The target, a signal recognition particle protein from the Rhizobium/Agrobacterium group: MKPTLILAPLLMFATAVYAAPDKVSGQIAVQLGTVLAAEDFCGLTYDHKMIEAYIEKNVPADDMGFPSFLELMTSGRKAKQKRMTPSAKAAHCAQISRVAKANGFIR

The starting design, a 67-residue minibinder: QPPFDPVEFFRRRAFELYEQHGNPAEAFKEAYLEADRLAEQYGVEPGDGYEEELLEIYQELEEAAAQ

The site combined a hydrophobic patch on the target (Phe69, Leu72, Met73), a basic stretch (Arg77, Lys80, Arg83), and a loop and helix running from about Ala19 to Val30. The binder met it with its second and third helices. All structures and outcomes here were computed, and none was tested experimentally. Each trial edited the best design so far, called the parent.

Trial 1, p.Val44Ile/p.Glu52Ala, changed a loop valine without steady target contact and a glutamate that grazed target Val30. Predicted binding was weaker. The variant could not be placed reliably, so its contacts offered no explanation.

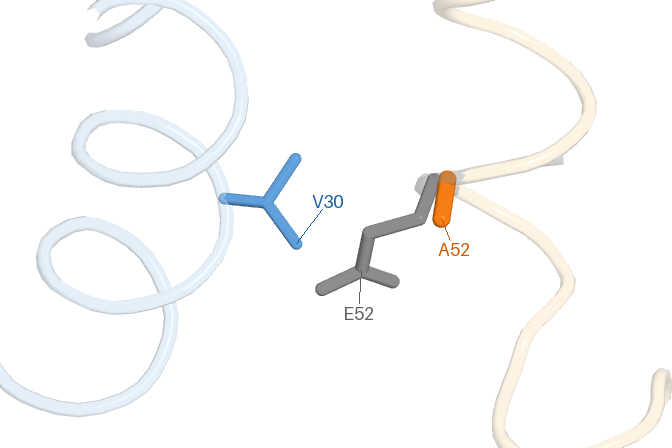
The p.Glu52Ala edit near target Val30, with the old side chain gray, the new one orange and the target blue. Throughout, dashed lines are the polar contacts of just the one model drawn; the discussion ignores those that don't recur across predictions.

Trial 2, p.Glu62Lys, reversed the charge of a residue that lay against target Ala19 and Ala20 and hydrogen-bonded to the latter's backbone. The variant was predicted to bind worse. No dependable pose emerged; lysine, whose side chain cannot accept a hydrogen bond, may suit this loop poorly.

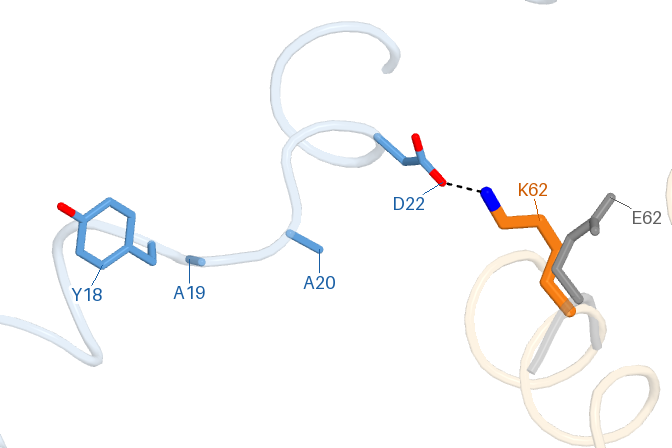
The p.Glu62Lys edit beside target Ala19 and Ala20.

Trial 3, p.Glu40Asp/p.Glu51Asp, shortened two acids. Glu40 had rested on target Arg83, while Glu51 touched target Val30 and Met73 and formed salt bridges with Arg77 and Lys80. Predicted binding was stronger, and this became the parent. Asp40 now bridged to target Lys80 and Arg83, and Asp51 kept Val30 and Arg77. Binder Asp36 also paired with Lys80, and binder Tyr32 left Leu72 and hydrogen-bonded to Arg77. Shorter acids probably matched the basic stretch better, though neither edit was tested alone.

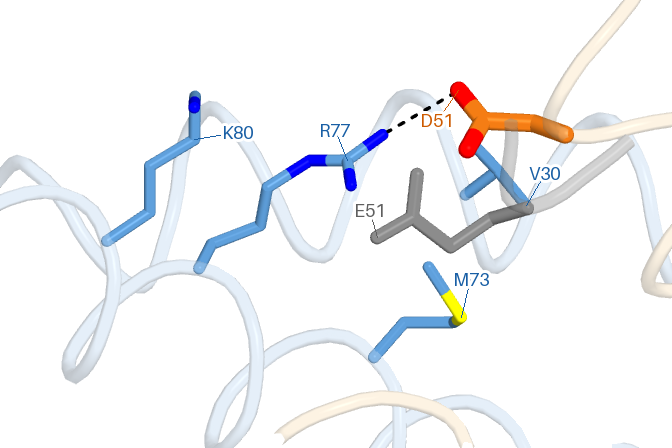
The p.Glu51Asp edit among target Val30, Met73, Arg77 and Lys80.

Trial 4, p.Asp36Tyr/p.Asp40Tyr, replaced two aspartates that each paired with target Lys80 and Arg83. Predicted binding was far weaker, with no credible pose. Bulky, neutral rings presumably could not stand in for those charges.

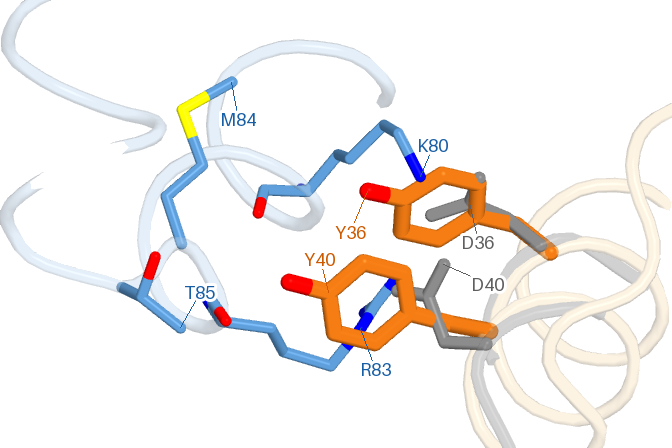
The p.Asp36Tyr/p.Asp40Tyr variant laid onto the parent's pose, near target Lys80 and Arg83.

In trial 5, p.Lys29Leu altered a second-helix lysine lying on target Leu72. This design was predicted to bind better and was carried forward. Leu29 touched target Leu72 and Ser75, while binder Ala25 reached Leu72 and binder Leu54 reached Met73. A nonpolar side chain likely suited the edge of the hydrophobic patch better than a charged one.

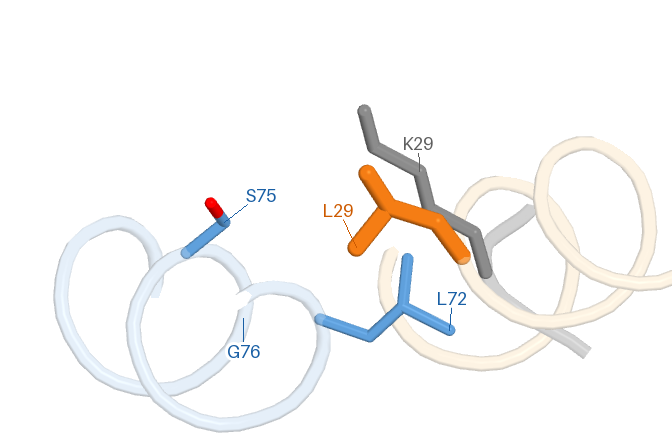
The p.Lys29Leu edit with target Leu72, Ser75 and Gly76.

Trial 6, p.Arg37Asp, put an acid where arginine had only brushed target Arg83. Predicted binding was weaker. Asp37 made no better contact, while binder Leu29 lost target Leu72 and binder Asp40 lost its bridge to Lys80. Placing opposite charges near each other did not guarantee a salt bridge.

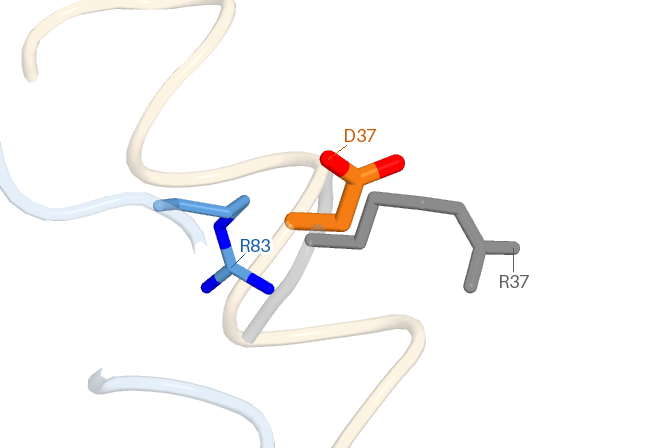
The p.Arg37Asp edit near target Arg83.

Trial 7, p.Phe28Leu, removed a second-helix ring seated against target Phe69, Leu72 and Met73. The result was predicted to bind far worse. Leu28 reached only Leu72, and contacts elsewhere loosened, suggesting that the broad ring was needed to span the patch.

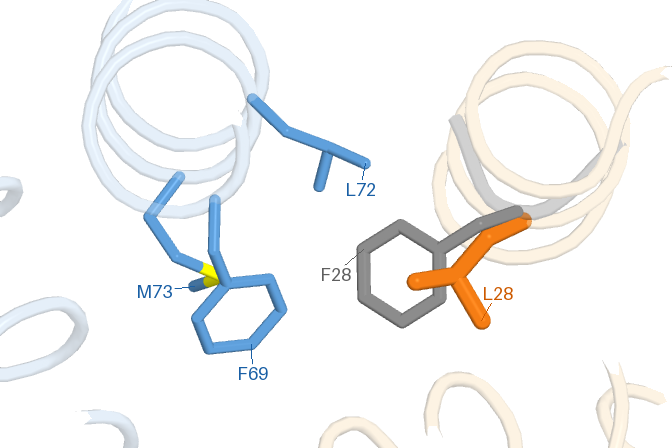
The p.Phe28Leu edit facing target Phe69, Leu72 and Met73.

Trial 8 made p.Leu55Asn/p.Gln59Trp in the third helix. Leu55 had contacted target Lys23, Gly26 and Phe69; Gln59 touched target Ala20 and hydrogen-bonded to the Pro21 backbone. Predicted binding was much weaker, and the pose was uncertain. Lost hydrophobic packing, crowding by tryptophan, or both could have been responsible.

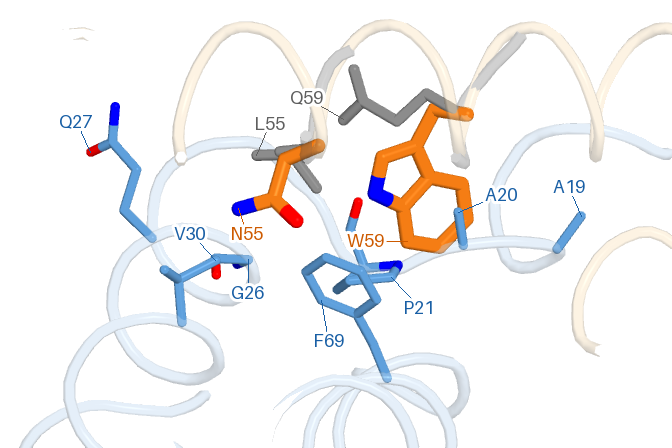
The p.Leu55Asn/p.Gln59Trp variant laid onto the parent's pose, near target Ala20, Pro21, Gly26 and Phe69.

Trial 9, p.His21Gly/p.Asn23Val, changed a first-helix residue and a loop residue, neither consistently touching the target. Predicted binding was about the same, and the parent stayed. The replacements also remained outside the interface.

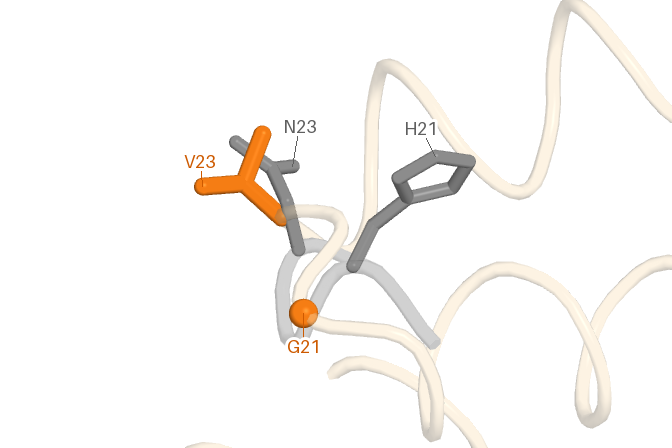
The p.His21Gly/p.Asn23Val edits, with no target residue close enough to draw.

Trial 10, p.Leu29Val/p.Asp40Glu, shortened the leucine on target Leu72 and Ser75 and lengthened the acid paired with Lys80 and Arg83. The variant was predicted to bind far worse. Val29 lost Ser75, Glu40 lost the Lys80 bridge, and binder Phe28 slipped off Leu72. Binder Arg37 also sat near the like charge of target Arg83. Either edit might have disturbed the fit.

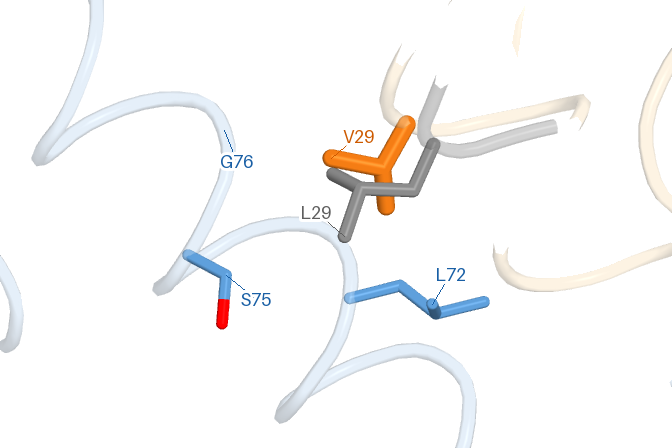
The p.Leu29Val edit beside target Leu72, Ser75 and Gly76.

In trial 11, p.Phe28Met/p.Ala66Met replaced the ring on the hydrophobic patch and an alanine that skimmed target Ala16. Predicted binding was far weaker. Met28 held only target Leu72 and Met66 made no lasting contact; new contacts from binder Tyr32 and Tyr58 did not compensate. The resemblance to trial 7 pointed to the missing ring.

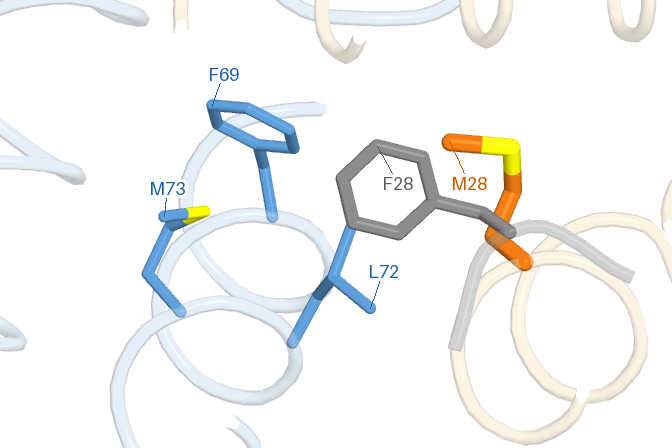
The p.Phe28Met edit with target Phe69, Leu72 and Met73.

Trial 12, p.Tyr32Phe, removed the hydroxyl from a residue that touched target Gly76 and hydrogen-bonded to Arg77. Predicted binding hardly changed, and the edit was not kept. Phe32 lay against target Met73 and Gly76, so the hydrogen bond seemed dispensable or replaceable by packing.

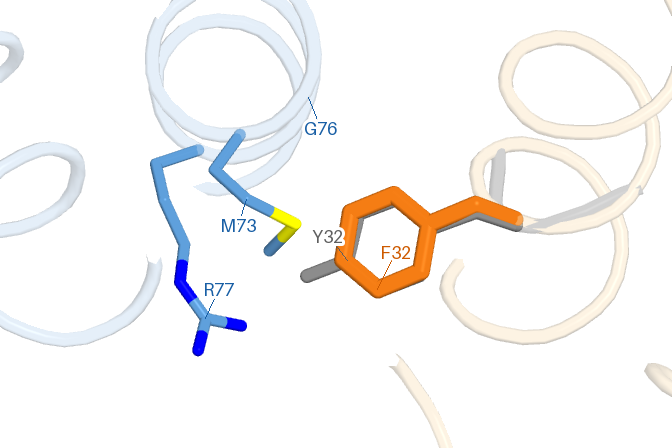
The p.Tyr32Phe edit near target Met73, Gly76 and Arg77.

Trial 13, p.Arg37Glu, returned to the arginine that brushed target Arg83. The variant was predicted to bind about as well as the parent, which was retained. Glu37 leaned on Arg83 without a salt bridge, and binder Leu29 lost target Leu72. Glutamate's extra length may explain why it was tolerated better than aspartate.

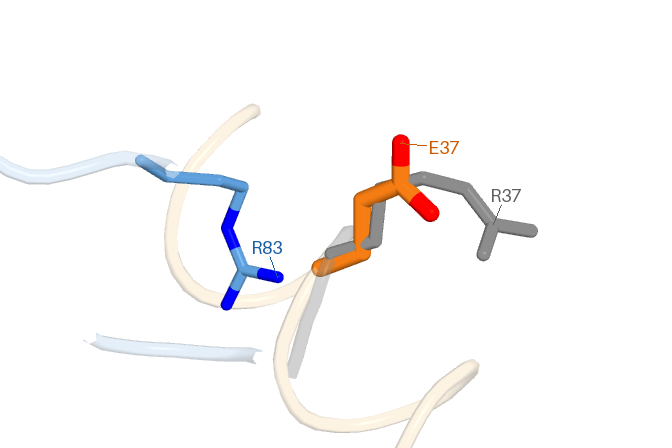
The p.Arg37Glu edit beside target Arg83.

Trial 14, p.Asp40Thr, neutralized an acid paired with target Lys80 and Arg83. Predicted binding was much weaker. Thr40 scarcely reached Arg83, and binder Leu29 lost target Leu72. This single edit supported the inference that negative charge mattered at position 40.

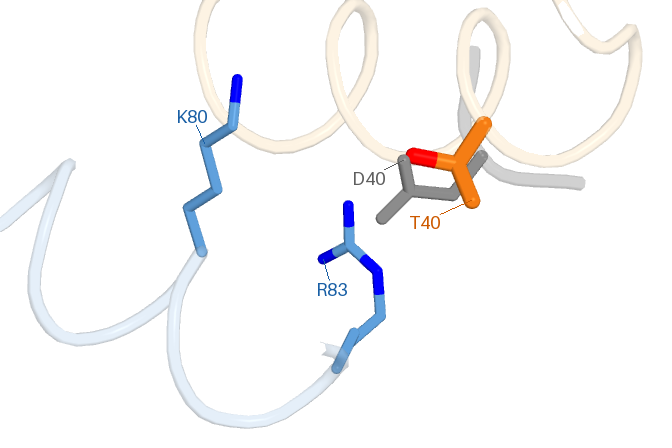
The p.Asp40Thr edit with target Lys80 and Arg83.

Trial 15, p.Leu33Ile, reshaped a side chain in marginal contact with target Gly76 and Ala79. Predicted binding was stronger, making this the parent. Ile33 settled against Ala79, and binder Arg37 against target Arg83. Branching nearer the backbone may have fitted the small alanine more closely.

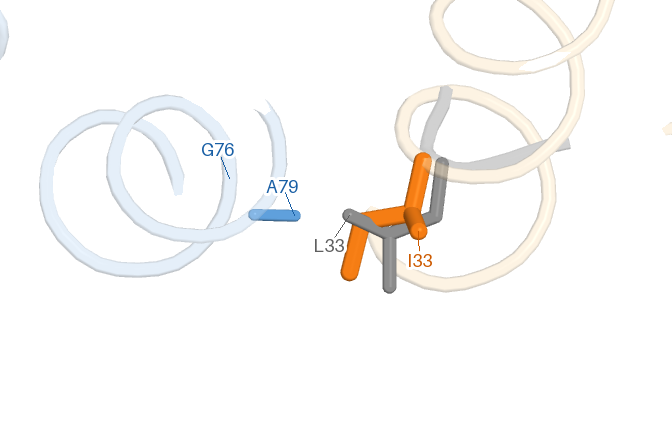
The p.Leu33Ile edit facing target Gly76 and Ala79.

Trial 16, p.Phe10Leu/p.Tyr32Leu, changed a first-helix residue outside the interface and the tyrosine contacting target Gly76 and Arg77. The design was predicted to bind better, and both edits were kept. Leu32 packed against target Met73, while Leu10 stayed out of contact. Binder Asp36 traded its salt bridges for a backbone hydrogen bond with target Arg83. Leucine may have suited the hydrophobic patch, but the two edits' effects could not be separated.

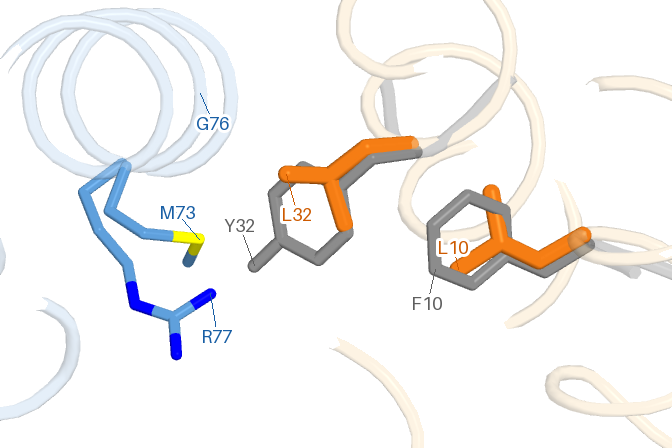
The p.Phe10Leu/p.Tyr32Leu edits, with target Met73, Gly76 and Arg77.

In trial 17, p.Leu54Gly/p.Gln59His replaced a leucine on target Met73 and the glutamine contacting Ala20 and Pro21. Predicted binding was similar, so the parent stood. His59 preserved the loop contacts, including the hydrogen bond, while Gly54 touched nothing steadily. Binder Phe28 lost target Leu72 and Met73, and binder Asp40 lost Lys80 as Asp36 moved against it. The contacts did not explain why these losses cost so little.

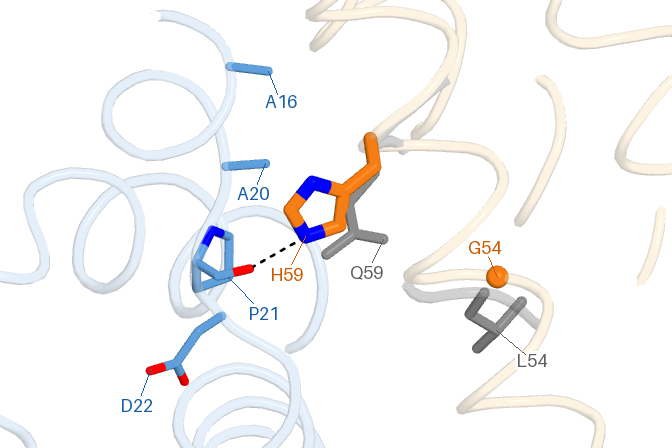
The p.Leu54Gly/p.Gln59His edits near target Ala20 and Pro21, with the parent laid onto the new pose.

Trial 18, p.His21Thr/p.Glu62Gln, altered a noncontacting histidine and the glutamate on target Ala20. Predicted binding stayed about level, and neither edit was kept. Thr21 remained off the interface, Gln62 touched target Ala19 and Ala20, and binder Phe28 lost Leu72. Position 62 apparently did not require a negative charge, although lysine had fared poorly there.

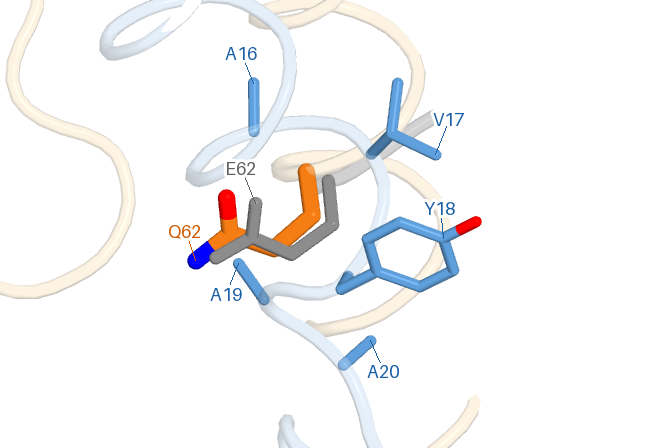
The p.Glu62Gln edit beside target Ala19 and Ala20.

Trial 19, p.Tyr58Lys, replaced a third-helix ring touching target Ala20, Pro21, Phe69 and Leu72. The variant was predicted to bind far worse and had no reliable pose. A slender, charged lysine probably could not join the loop to the hydrophobic patch as the ring had.

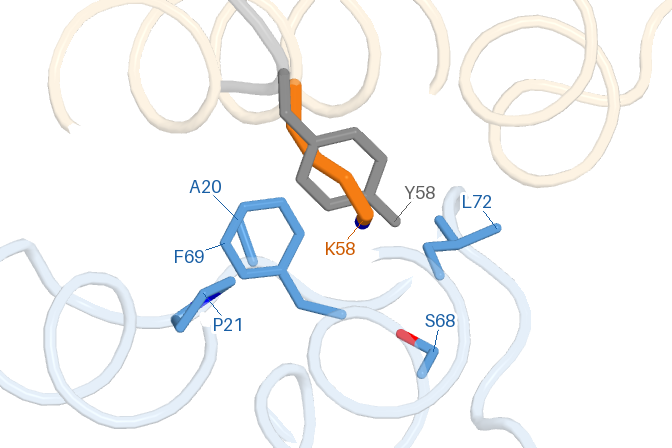
The p.Tyr58Lys edit among target Ala20, Pro21, Phe69 and Leu72.

The best design came from trial 16 and carried p.Phe10Leu/p.Lys29Leu/p.Tyr32Leu/p.Leu33Ile/p.Glu40Asp/p.Glu51Asp. It was predicted to bind far better than the start, with a confidently modelled interface.

Its sequence: QPPFDPVEFLRRRAFELYEQHGNPAEAFLEALIEADRLADQYGVEPGDGYDEELLEIYQELEEAAAQ

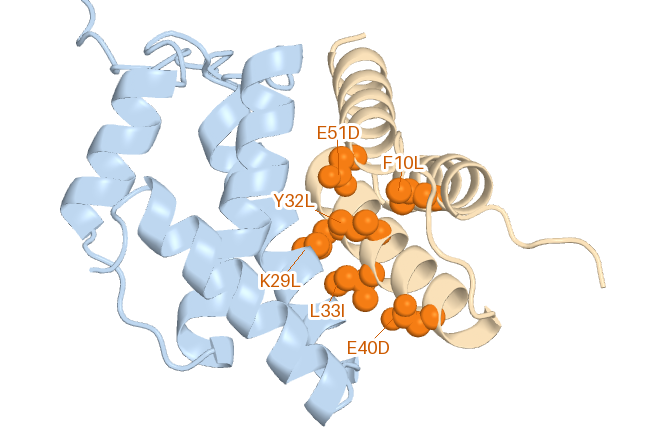
The final complex, with the target pale blue, the binder pale orange and side chains that differ from the start as orange spheres.

Against this target, the predictions favored a hydrophobic center flanked by well-placed acids. Binder Phe28 and Tyr58 supplied broad rings for the patch around target Phe69 and Leu72, with Tyr58 also reaching the loop. Aliphatic residues surrounded them: Leu29 and Ile33 each helped alone, whereas the evidence for Leu32 and Leu55 came from paired edits. The favored acids were short, with binder Asp40 facing target Lys80 and Arg83 and, less certainly, Asp51 facing target Arg77. At binder positions 59 and 62, histidine and glutamine respectively were tolerated beside the target loop. The predictions argued against removing either central ring, neutralizing position 40, or placing aspartate at 37 or lysine at 62.